Target, a ribonuclease H family protein from Bacillus: MAKRFYVVRRGHETGIFTTWDECIKAVSCYSKPEFKSFATMEEAQIFLDECDEKEKTQPKPTAKVEKENTVVTYIGGSYKKHPKKYSYGLLLILPDGKQIKGFGSDNEEEALASHTVAGKLLGTMVAIDKAIELKFKNIHIIHDYEGITKWANGEWKTVAFVAKQYREFIEKKKEKINITFELDKGYSNNEYINVVDDLAKKALNIM

Starting design, an 81-residue minibinder: SEEEERRQAAERKRYRKLYKELKAEYERKRKEFSRRVDEADERGDSDERIEALEMEGYRVLKRLEDMIMRAYLKSTVRWQQ

The predicted pose of the binder on its target:
């Protein structure tokens, strides 16, 4: 067997590849990919063609959440150029009124071009991971950037590294926790938004 | 407290090291399976054997991806007292 043809029917890229390495890259960090290899191009093309009749994915309706099992979460993000880094601030409000505050920063090369968006997405993922760790069934995320919702529900194409990472994280975590979103552009004078913005800025000054 | 801050810093450092180690392991495994698949194909192994090897590689890499993400998130966060 001198050559194999790898078909990706569901992944970051779809089509026919001639190496396993290319196929793996096309499905890396993708939730529930669909791929298979074949000895001939004809078999590969038939397999790909059968996919053309697949159901279209539709946005799912947002389910209402029960407040007693819900962590209400605020997310802030920031960025600085000297040195380049992005950051997040978090506030988790537990059902009993207890507050958990967090912040962090990073400088991963692939994420730096996304500026504050990188911080906001990272903070969202950290908050979800924390809520799961604390064994809550619902998290409600209040945020000021449409991408947090739009990438999570598939309305926006994931081109940037941070968007791909975020979308796949959300898809995996939806199996463990119910996630809902609320856009708050800051028109309300909400002190919690100020708290997470200050935490995100604080995180930029930690060595 | 200072004691808690020191404990969190040690934890972040531990997860940062794990994150980097897991990324390196991911690349090693990706290259290893790519080579094994190519060799199995050149050797004329059956389609069933080659497909089993391809899926084994995928499952190994998938588990590493999950571990990498968890280590990454824990490597960045500071929880306020």
């Amino acid at each position: 067997m001198a050559k194999r043809f790898y078909v990706v029917r569901r992944g970051h890229e779809t089509g026919i590849f001639t190496t396993w390495d290319e196929c793996i890259k096309a499905v890396s960090c993708y939730s529930k990919p669909e791929f298979k290899s074949f000895a001939t191009m004809e078999e590969a093309q038939i397999f790909l063609d059968e996919c053309d009749e697949k159901e279209k994915t539709q946005p799912k309706p947002t389910a209402k959440v029960e407040k007693e099992n819900t962590v209400v979460t605020y997310i802030g993000g920031s960025y600085k150029k000297h040195p380049k880094k992005y950051s997040y601030g978090l506030l988790l409000i537990l059902p009993d009124g207890k507050q958990i505050k967090g912040f962090g920063s990073d400088n991963e090369e692939e994420a730096l071009a996304s500026h504050t968006v990188a911080g906001k997405l990272l903070g969202t993922m950290v908050a979800i991971d924390k809520a799961i760790e604390l064994k809550f069934k619902n998290i409600h995320i209040i945020h000021d950037y449409e991408g947090i919702t739009k990438w999570a529900n598939g309305e926006w194409k994931t081109v940037a590294f941070v968007a791909k990472q975020y979308r796949e994280f959300i898809e995996k975590k939806k199996e463990k926790i119910n996630i809902t979103f609320e856009l708050d552009k800051g028109y309300s004078n909400n002190e919690y938004i100020n708290v997470v913005d200050d935490l995100a800025k604080k995180a930029l000054n930690i060595m | 407290s200072e004691e808690e801050e020191r404990r969190q810093a040690a934890e972040r450092k531990r997860y940062r090291k794990l994150y980097k180690e897991l990324k390196a392991e991911y690349e090693r495994k990706r290259k290893e399976f790519s080579r094994r698949v190519d060799e199995a194909d050149e050797r004329g192994d059956s389609d069933e054997r080659i497909e089993a090897l391809e899926m084994e590689g995928y499952r190994v890499l998938k588990r590493l991806e999950d571990m990498i993400m968890r280590a990454y998130l824990k490597s960045t966060v500071r929880w306020q007292q």

The site spans two regions of the target. The binder's two helices meet a patch around target R4, W20 and F35. The end of helix 2 and the loop after it cover a largely hydrophobic surface around target Y88, V126 and F169, while the early part of helix 1 reaches the acidic target residues D106 and E108. All structures and binding outcomes here are computed, not measured. Residues belong to the binder unless marked as the target's, and the starting design is the first lead.

Problem: Do K29R, V37I and D41I together weaken the interaction with the target?

Solution: No, the predicted interaction is essentially unaffected, and the lead stays. All three lie in helix 1. Position 29 makes no lasting contact as lysine or arginine. I37 rests on target W20 as valine does, and I41 meets target A2 and R4 as aspartate does. E51 gains a salt bridge to target R4 without evident benefit.

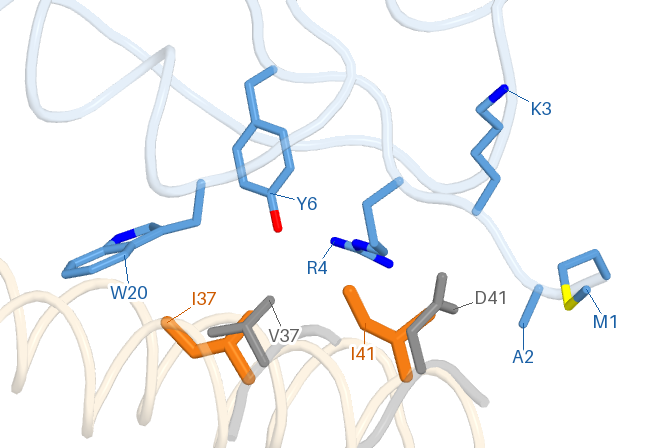
D41I and V37I, with old side chains in gray, new ones in orange, and target residues including A2, R4 and W20 in blue. Only one of the repeated predictions is pictured each time, with dashes for its possible hydrogen bonds; a bond that most other predictions lack is treated as absent in the text.

Problem: Does D41I alone improve complementarity at the interface?

Solution: No, modelled binding is unchanged, so it is not adopted. Isoleucine removes a negative charge but keeps the same neighbours, target A2 and R4. New salt bridges from E51 to target R4 and from R70 to target D129 bring no net gain.

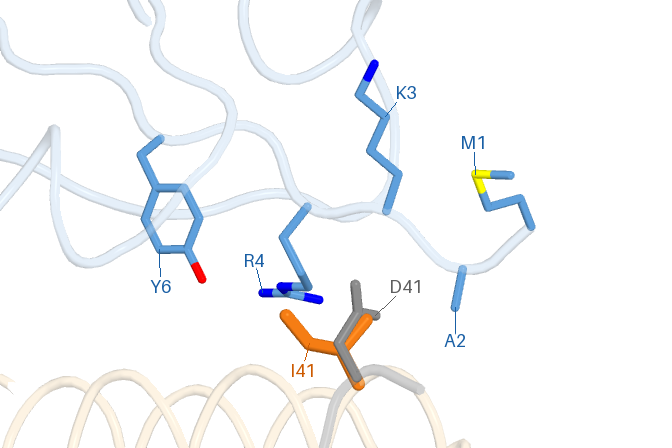
D41I with target A2, K3 and R4.

Problem: Could V37I with D41I give the binder a tighter hold?

Solution: No, the predicted hold stays similar, and the lead is unchanged. Both isoleucines keep the existing packing partners. E51 again pairs with target R4 and R70 with target D129, while K23 loses its salt bridge to target E108.

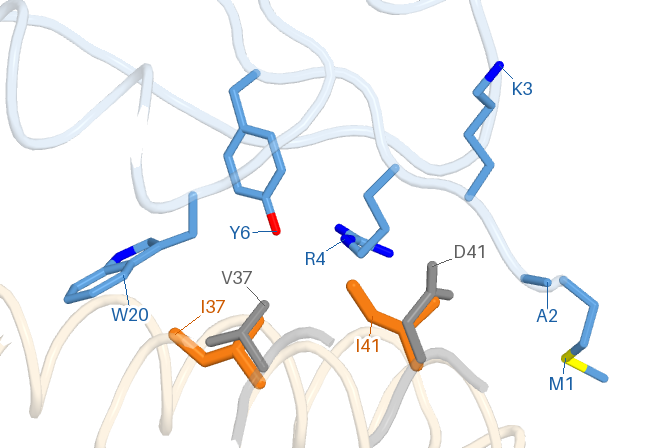
D41I and V37I with target A2, R4 and W20.

Problem: Is D47E a substitution I'd regret ordering?

Solution: Not really; computed binding is unchanged, though that earns it no place in the lead. This helix 2 residue forms a salt bridge with target R4 as either acid, suggesting that the pairing tolerates an extra methylene.

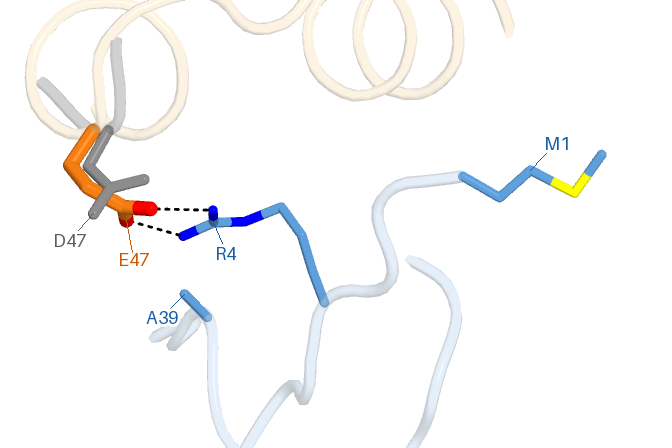
D47E with target M1, R4 and A39.

Problem: Imagine a design that differs from the current lead only by E42M. How does its affinity compare?

Solution: Predicted affinity is comparable, and the lead stands. Neither glutamate nor methionine engages the target consistently from this helix 1 position, which probably explains the indifference.

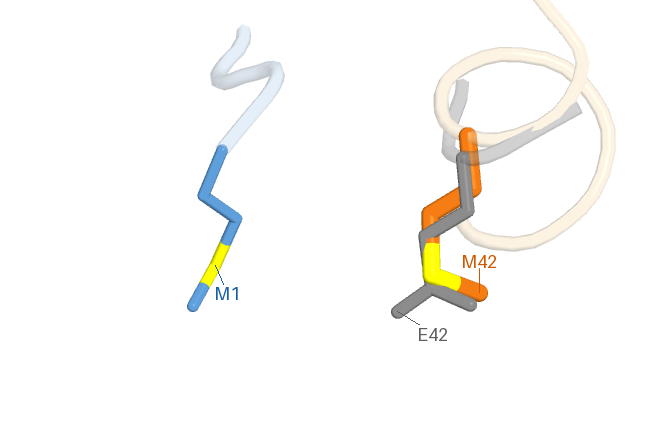
E42M with target M1.

Problem: What happens to affinity when V37L is introduced?

Solution: Modelled affinity holds steady, and valine stays. Leucine, like valine and isoleucine, lies against target W20. Elsewhere, Y26 loses its hydrogen bond to target S28 and S34 leaves target W20, but R30 is no longer near the like charge of target K25. These effects may cancel.

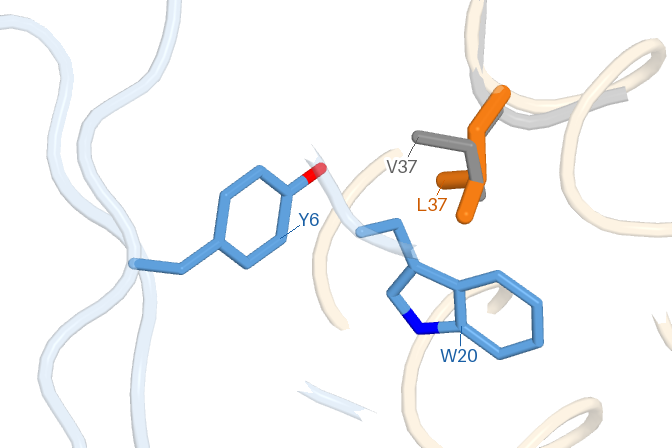
V37L with target Y6 and W20.

Problem: Do F33W, L73A and Q80N together weaken the interaction?

Solution: Yes, the predicted interaction weakens, and the design is set aside. W33 still meets target W20. In the loop, N80 keeps the backbone hydrogen bond to target K101 but loses the packing there. In helix 2, L73 nestles among target M125, V126, D129 and F169, whereas alanine only grazes that surface. Lost hydrophobic contact is a plausible cause, though it is not isolated here, and Y26 also loses its bond to target S28.

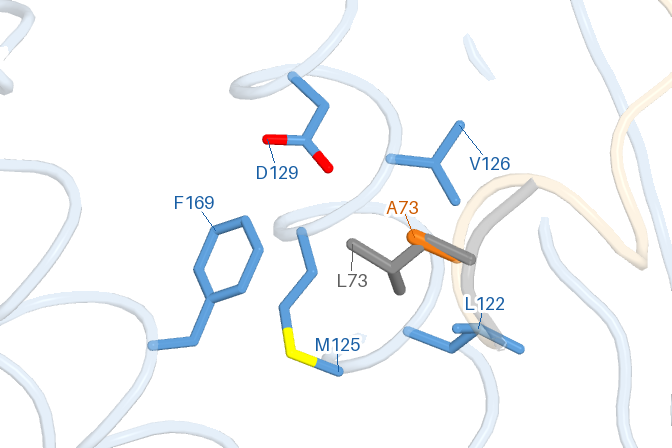
L73A with target M125, V126, D129 and F169.

Problem: Do E51K, R70H and Y72H together improve complementarity?

Solution: Yes, predicted binding improves, and this design becomes the current lead. All three sit in helix 2. Position 51 only skims target R4 and S37 before and after, and H70 brushes target D129, where arginine has no stable contact. H72 keeps tyrosine's hydrogen bond to target D106 but gives up the one to target Y86, along with packing against target D106, E108 and L122. These contacts do not explain the gain, and no single substitution can claim it.

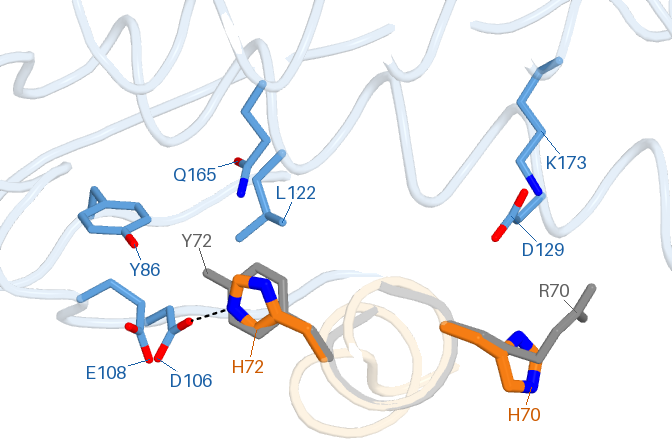
Y72H and R70H with target Y86, D106, E108 and D129.

Problem: Could T76Y, V77W and W79M give the binder a tighter hold?

Solution: No, the modelled hold is far looser, and none is kept. At the end of helix 2, Y76 trades threonine's hydrogen bond to target Y88 for one to target D106. In the loop, W77 loses the backbone bond to target Y88 and lies against target L90, V126 and K130, which W79 covers in the lead. M79 merely brushes target I100 and K101. R16 loses its salt bridges to target D106 and E108, and Y19 its packing on target E108, suggesting that the disruption spreads to helix 1.

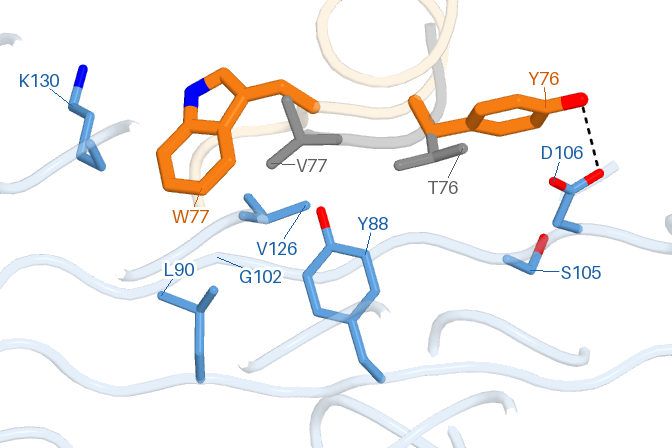
T76Y and V77W with target Y88, L90, D106 and V126.

Problem: Would I regret ordering D41I on the current lead?

Solution: No, it improves predicted binding and is carried forward. Position 41 still rests against target A2 and R4. K51 now sits near the like charge of target R4, and R30 stops packing against target D21, so the contacts offer no clear explanation. Since D41I is neutral in the starting design, its value apparently depends on one or more of E51K, R70H and Y72H.

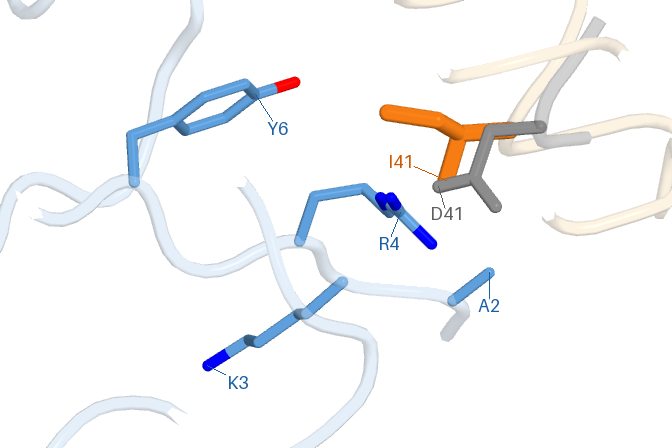
D41I with target A2, K3, R4 and Y6.

Problem: Imagine the current lead with K51R, T76G and Q80I. How does its affinity compare?

Solution: Predicted affinity is much lower, so the lead stands. R51 gains a hydrogen bond to the backbone of target S37 but lies near positive target R4 and K36. I80 preserves glutamine's contacts. G76 has no side chain to bond with target Y88 or pack against target D106, which may contribute to the drop. R16 again loses its salt bridges, and Y26 its bond to target S28.

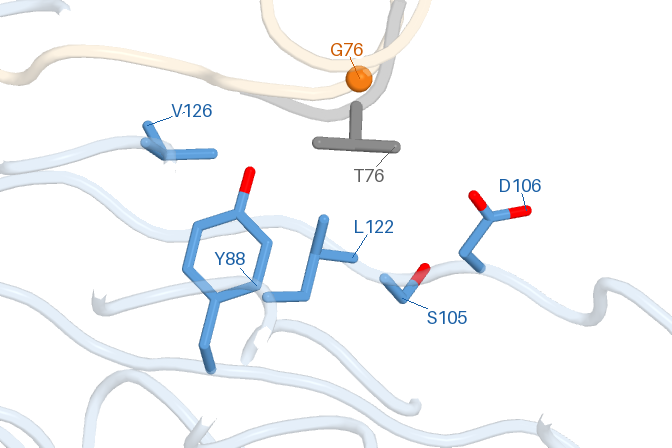
T76G with target Y88, S105 and D106.

Problem: What happens to affinity when Y26G and D66Y are introduced?

Solution: Computed affinity falls, and both are dropped. Glycine removes the hydrogen bond from Y26 to target S28 and is generally a poor helix former. In helix 2, Y66 still touches target K172 but cannot replace aspartate's salt bridge. Either loss could matter. L61 also slips off target I24, and a new bridge from K62 to target E168 does not rescue the design.

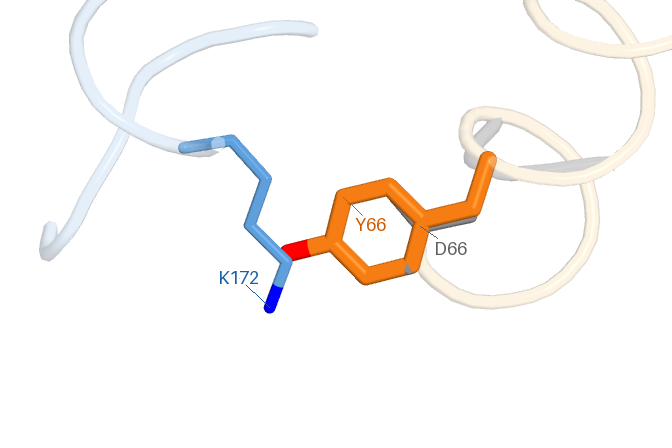
D66Y with target K172.

Problem: Do Y19V, K74D and Q80E together weaken the interaction?

Solution: Yes, the modelled interaction weakens, and the lead is retained. In helix 1, V19 loses tyrosine's hydrogen bond and packing with target E108. In helix 2, D74 reverses the charge that pairs with target E133. E80 adds a salt bridge to target K202, but this seems outweighed by the losses, which include the R16 bridges.

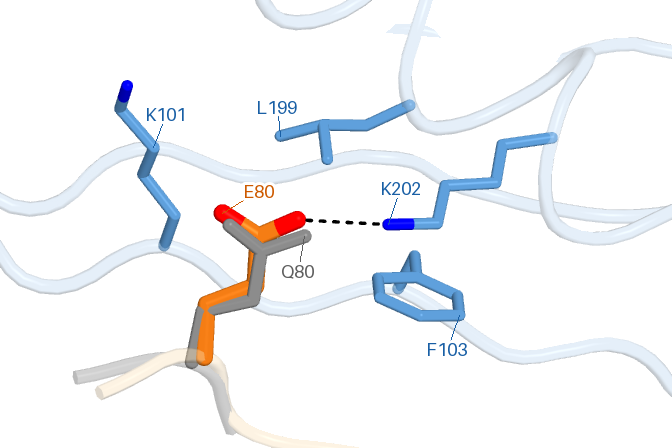
Q80E with target K101, F103 and K202.

Problem: Does L73F improve complementarity at the interface?

Solution: No, predicted binding worsens, and leucine stays. Phenylalanine keeps all of leucine's partners and adds target L122, while H70 gains a hydrogen bond to target D129. The contacts alone do not account for the decline; perhaps the larger, flat ring fits this surface less comfortably.

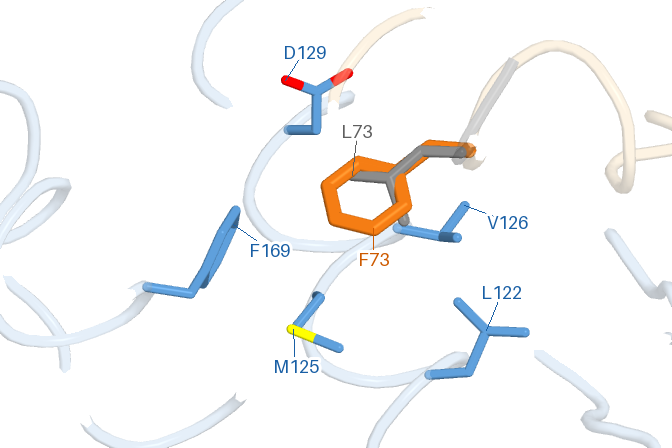
L73F with target L122, M125, V126 and F169.

Problem: Could K62A with R78H give the binder a tighter hold?

Solution: Yes, a tighter hold is predicted, and both join the current lead. In helix 2, A62 gives up a hydrogen bond to the backbone of target Y30 but removes a positive charge near target K172. In the loop, H78 retains the backbone pairing with target F103 and the packing against target F103 and I206, and adds a hydrogen bond to the backbone of target F103. Less repulsion, the added bond, or both may be responsible.

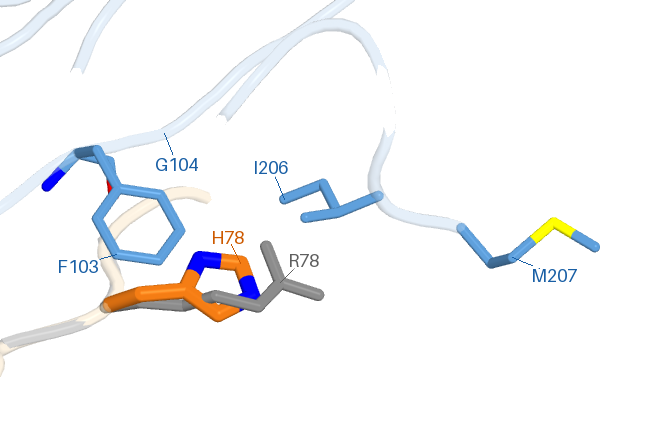
R78H with target F103, G104 and I206.

Problem: Is L73E a substitution I'd regret ordering?

Solution: Probably; computed binding gets worse, so it is not kept. Glutamate loses contact with target M125 and F169 and places a negative charge beside target D129. K74 also loses its salt bridge to target E133. An acid appears ill suited to a hydrophobic patch with an acidic rim.

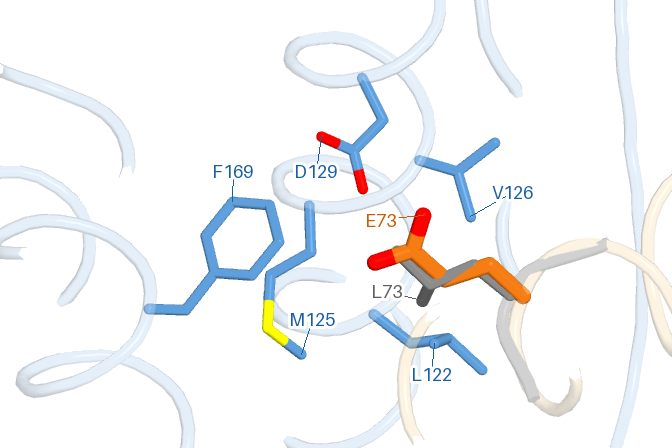
L73E with target M125, V126, D129 and F169.

Problem: Imagine a design that differs from the current lead only by K51R and L61Q. How does its affinity compare?

Solution: Expected affinity is lower, and the lead remains. R51 again bonds to the backbone of target S37 while approaching positive target R4 and K36, and E54 loses its salt bridge to target R4. In helix 2, polar Q61 scarcely reaches target W20 and I24, which leucine covers. Repulsion and lost packing are both plausible causes.

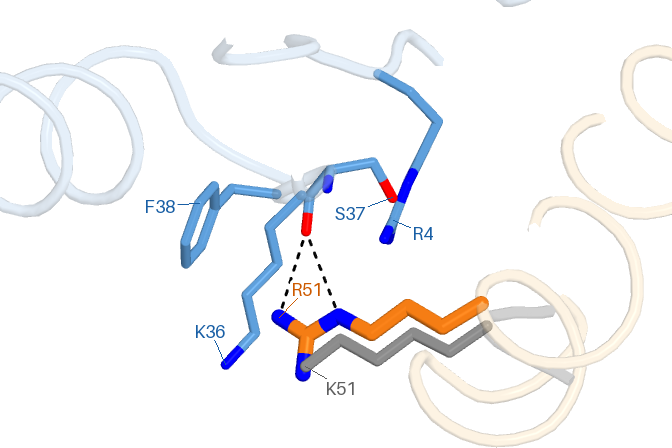
K51R with target R4, K36 and S37.

Problem: What happens to affinity when T76Y is introduced alone?

Solution: Predicted affinity falls sharply, and threonine stays. Tyrosine loses the hydrogen bond to target Y88 and the packing against target D106, making only glancing contact with target F103, G104 and S105. R16 loses its salt bridges, and Y19 its packing on target E108. As designs with glycine or tyrosine here all fare badly, the site seems to need threonine's compact shape and well-placed hydroxyl.

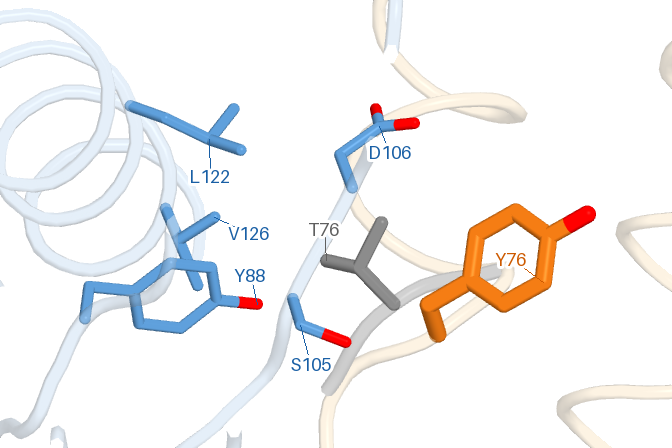
T76Y with target Y88, S105 and D106.

The best design overall carries D41I, E51K, K62A, R70H, Y72H and R78H. It is predicted to bind far better than the starting design, with a confidently modelled interface.

Final design: SEEEERRQAAERKRYRKLYKELKAEYERKRKEFSRRVDEAIERGDSDERIKALEMEGYRVLARLEDMIMHAHLKSTVHWQQ

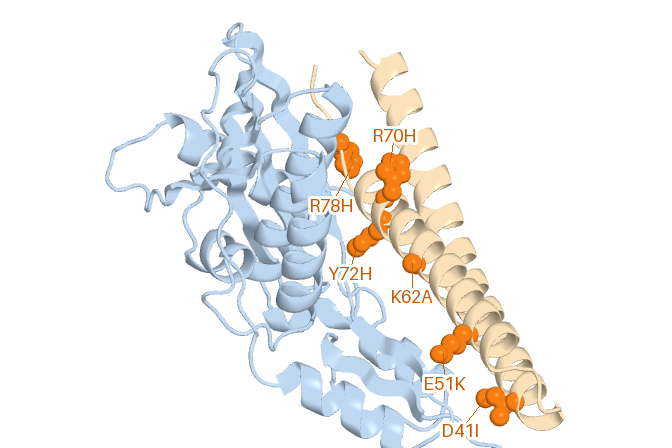
The whole final complex, with the target in pale blue, the binder in pale orange, and side chains that differ from the start as orange spheres.

Against this target, the predictions most clearly favor a precise fit at the end of helix 2. Position 76 suits threonine, hydrogen bonded to target Y88, and position 73 suits leucine, a medium aliphatic side chain against target M125, V126 and F169. In the loop, the favored arrangement has V77 and W79 on hydrophobic surface, with the backbones of 78 and 80 paired to the target strand at F103 and K101.

Around target W20, I24 and F35, the best model uses hydrophobic F33, V37, M55, Y58 and L61, and position 37 also tolerates isoleucine or leucine in the starting design. Polar partners complete the interface: R16 and Y19 at target E108, Y26 at target S28, acids at 47 and 54 for target R4, D66 for target K172, and K74 for target E133. Their individual worth is not isolated.

The predicted gains come from K51, H70 and H72 as a group, I41 on that background, and A62 with H78. The predictions disfavor tyrosine at 76 and phenylalanine or glutamate at 73. On the less direct evidence of combined substitutions, they also disfavor glycine at 76, alanine at 73, arginine at 51, glutamine at 61, and changes that break the salt bridges from R16 to target D106 and E108.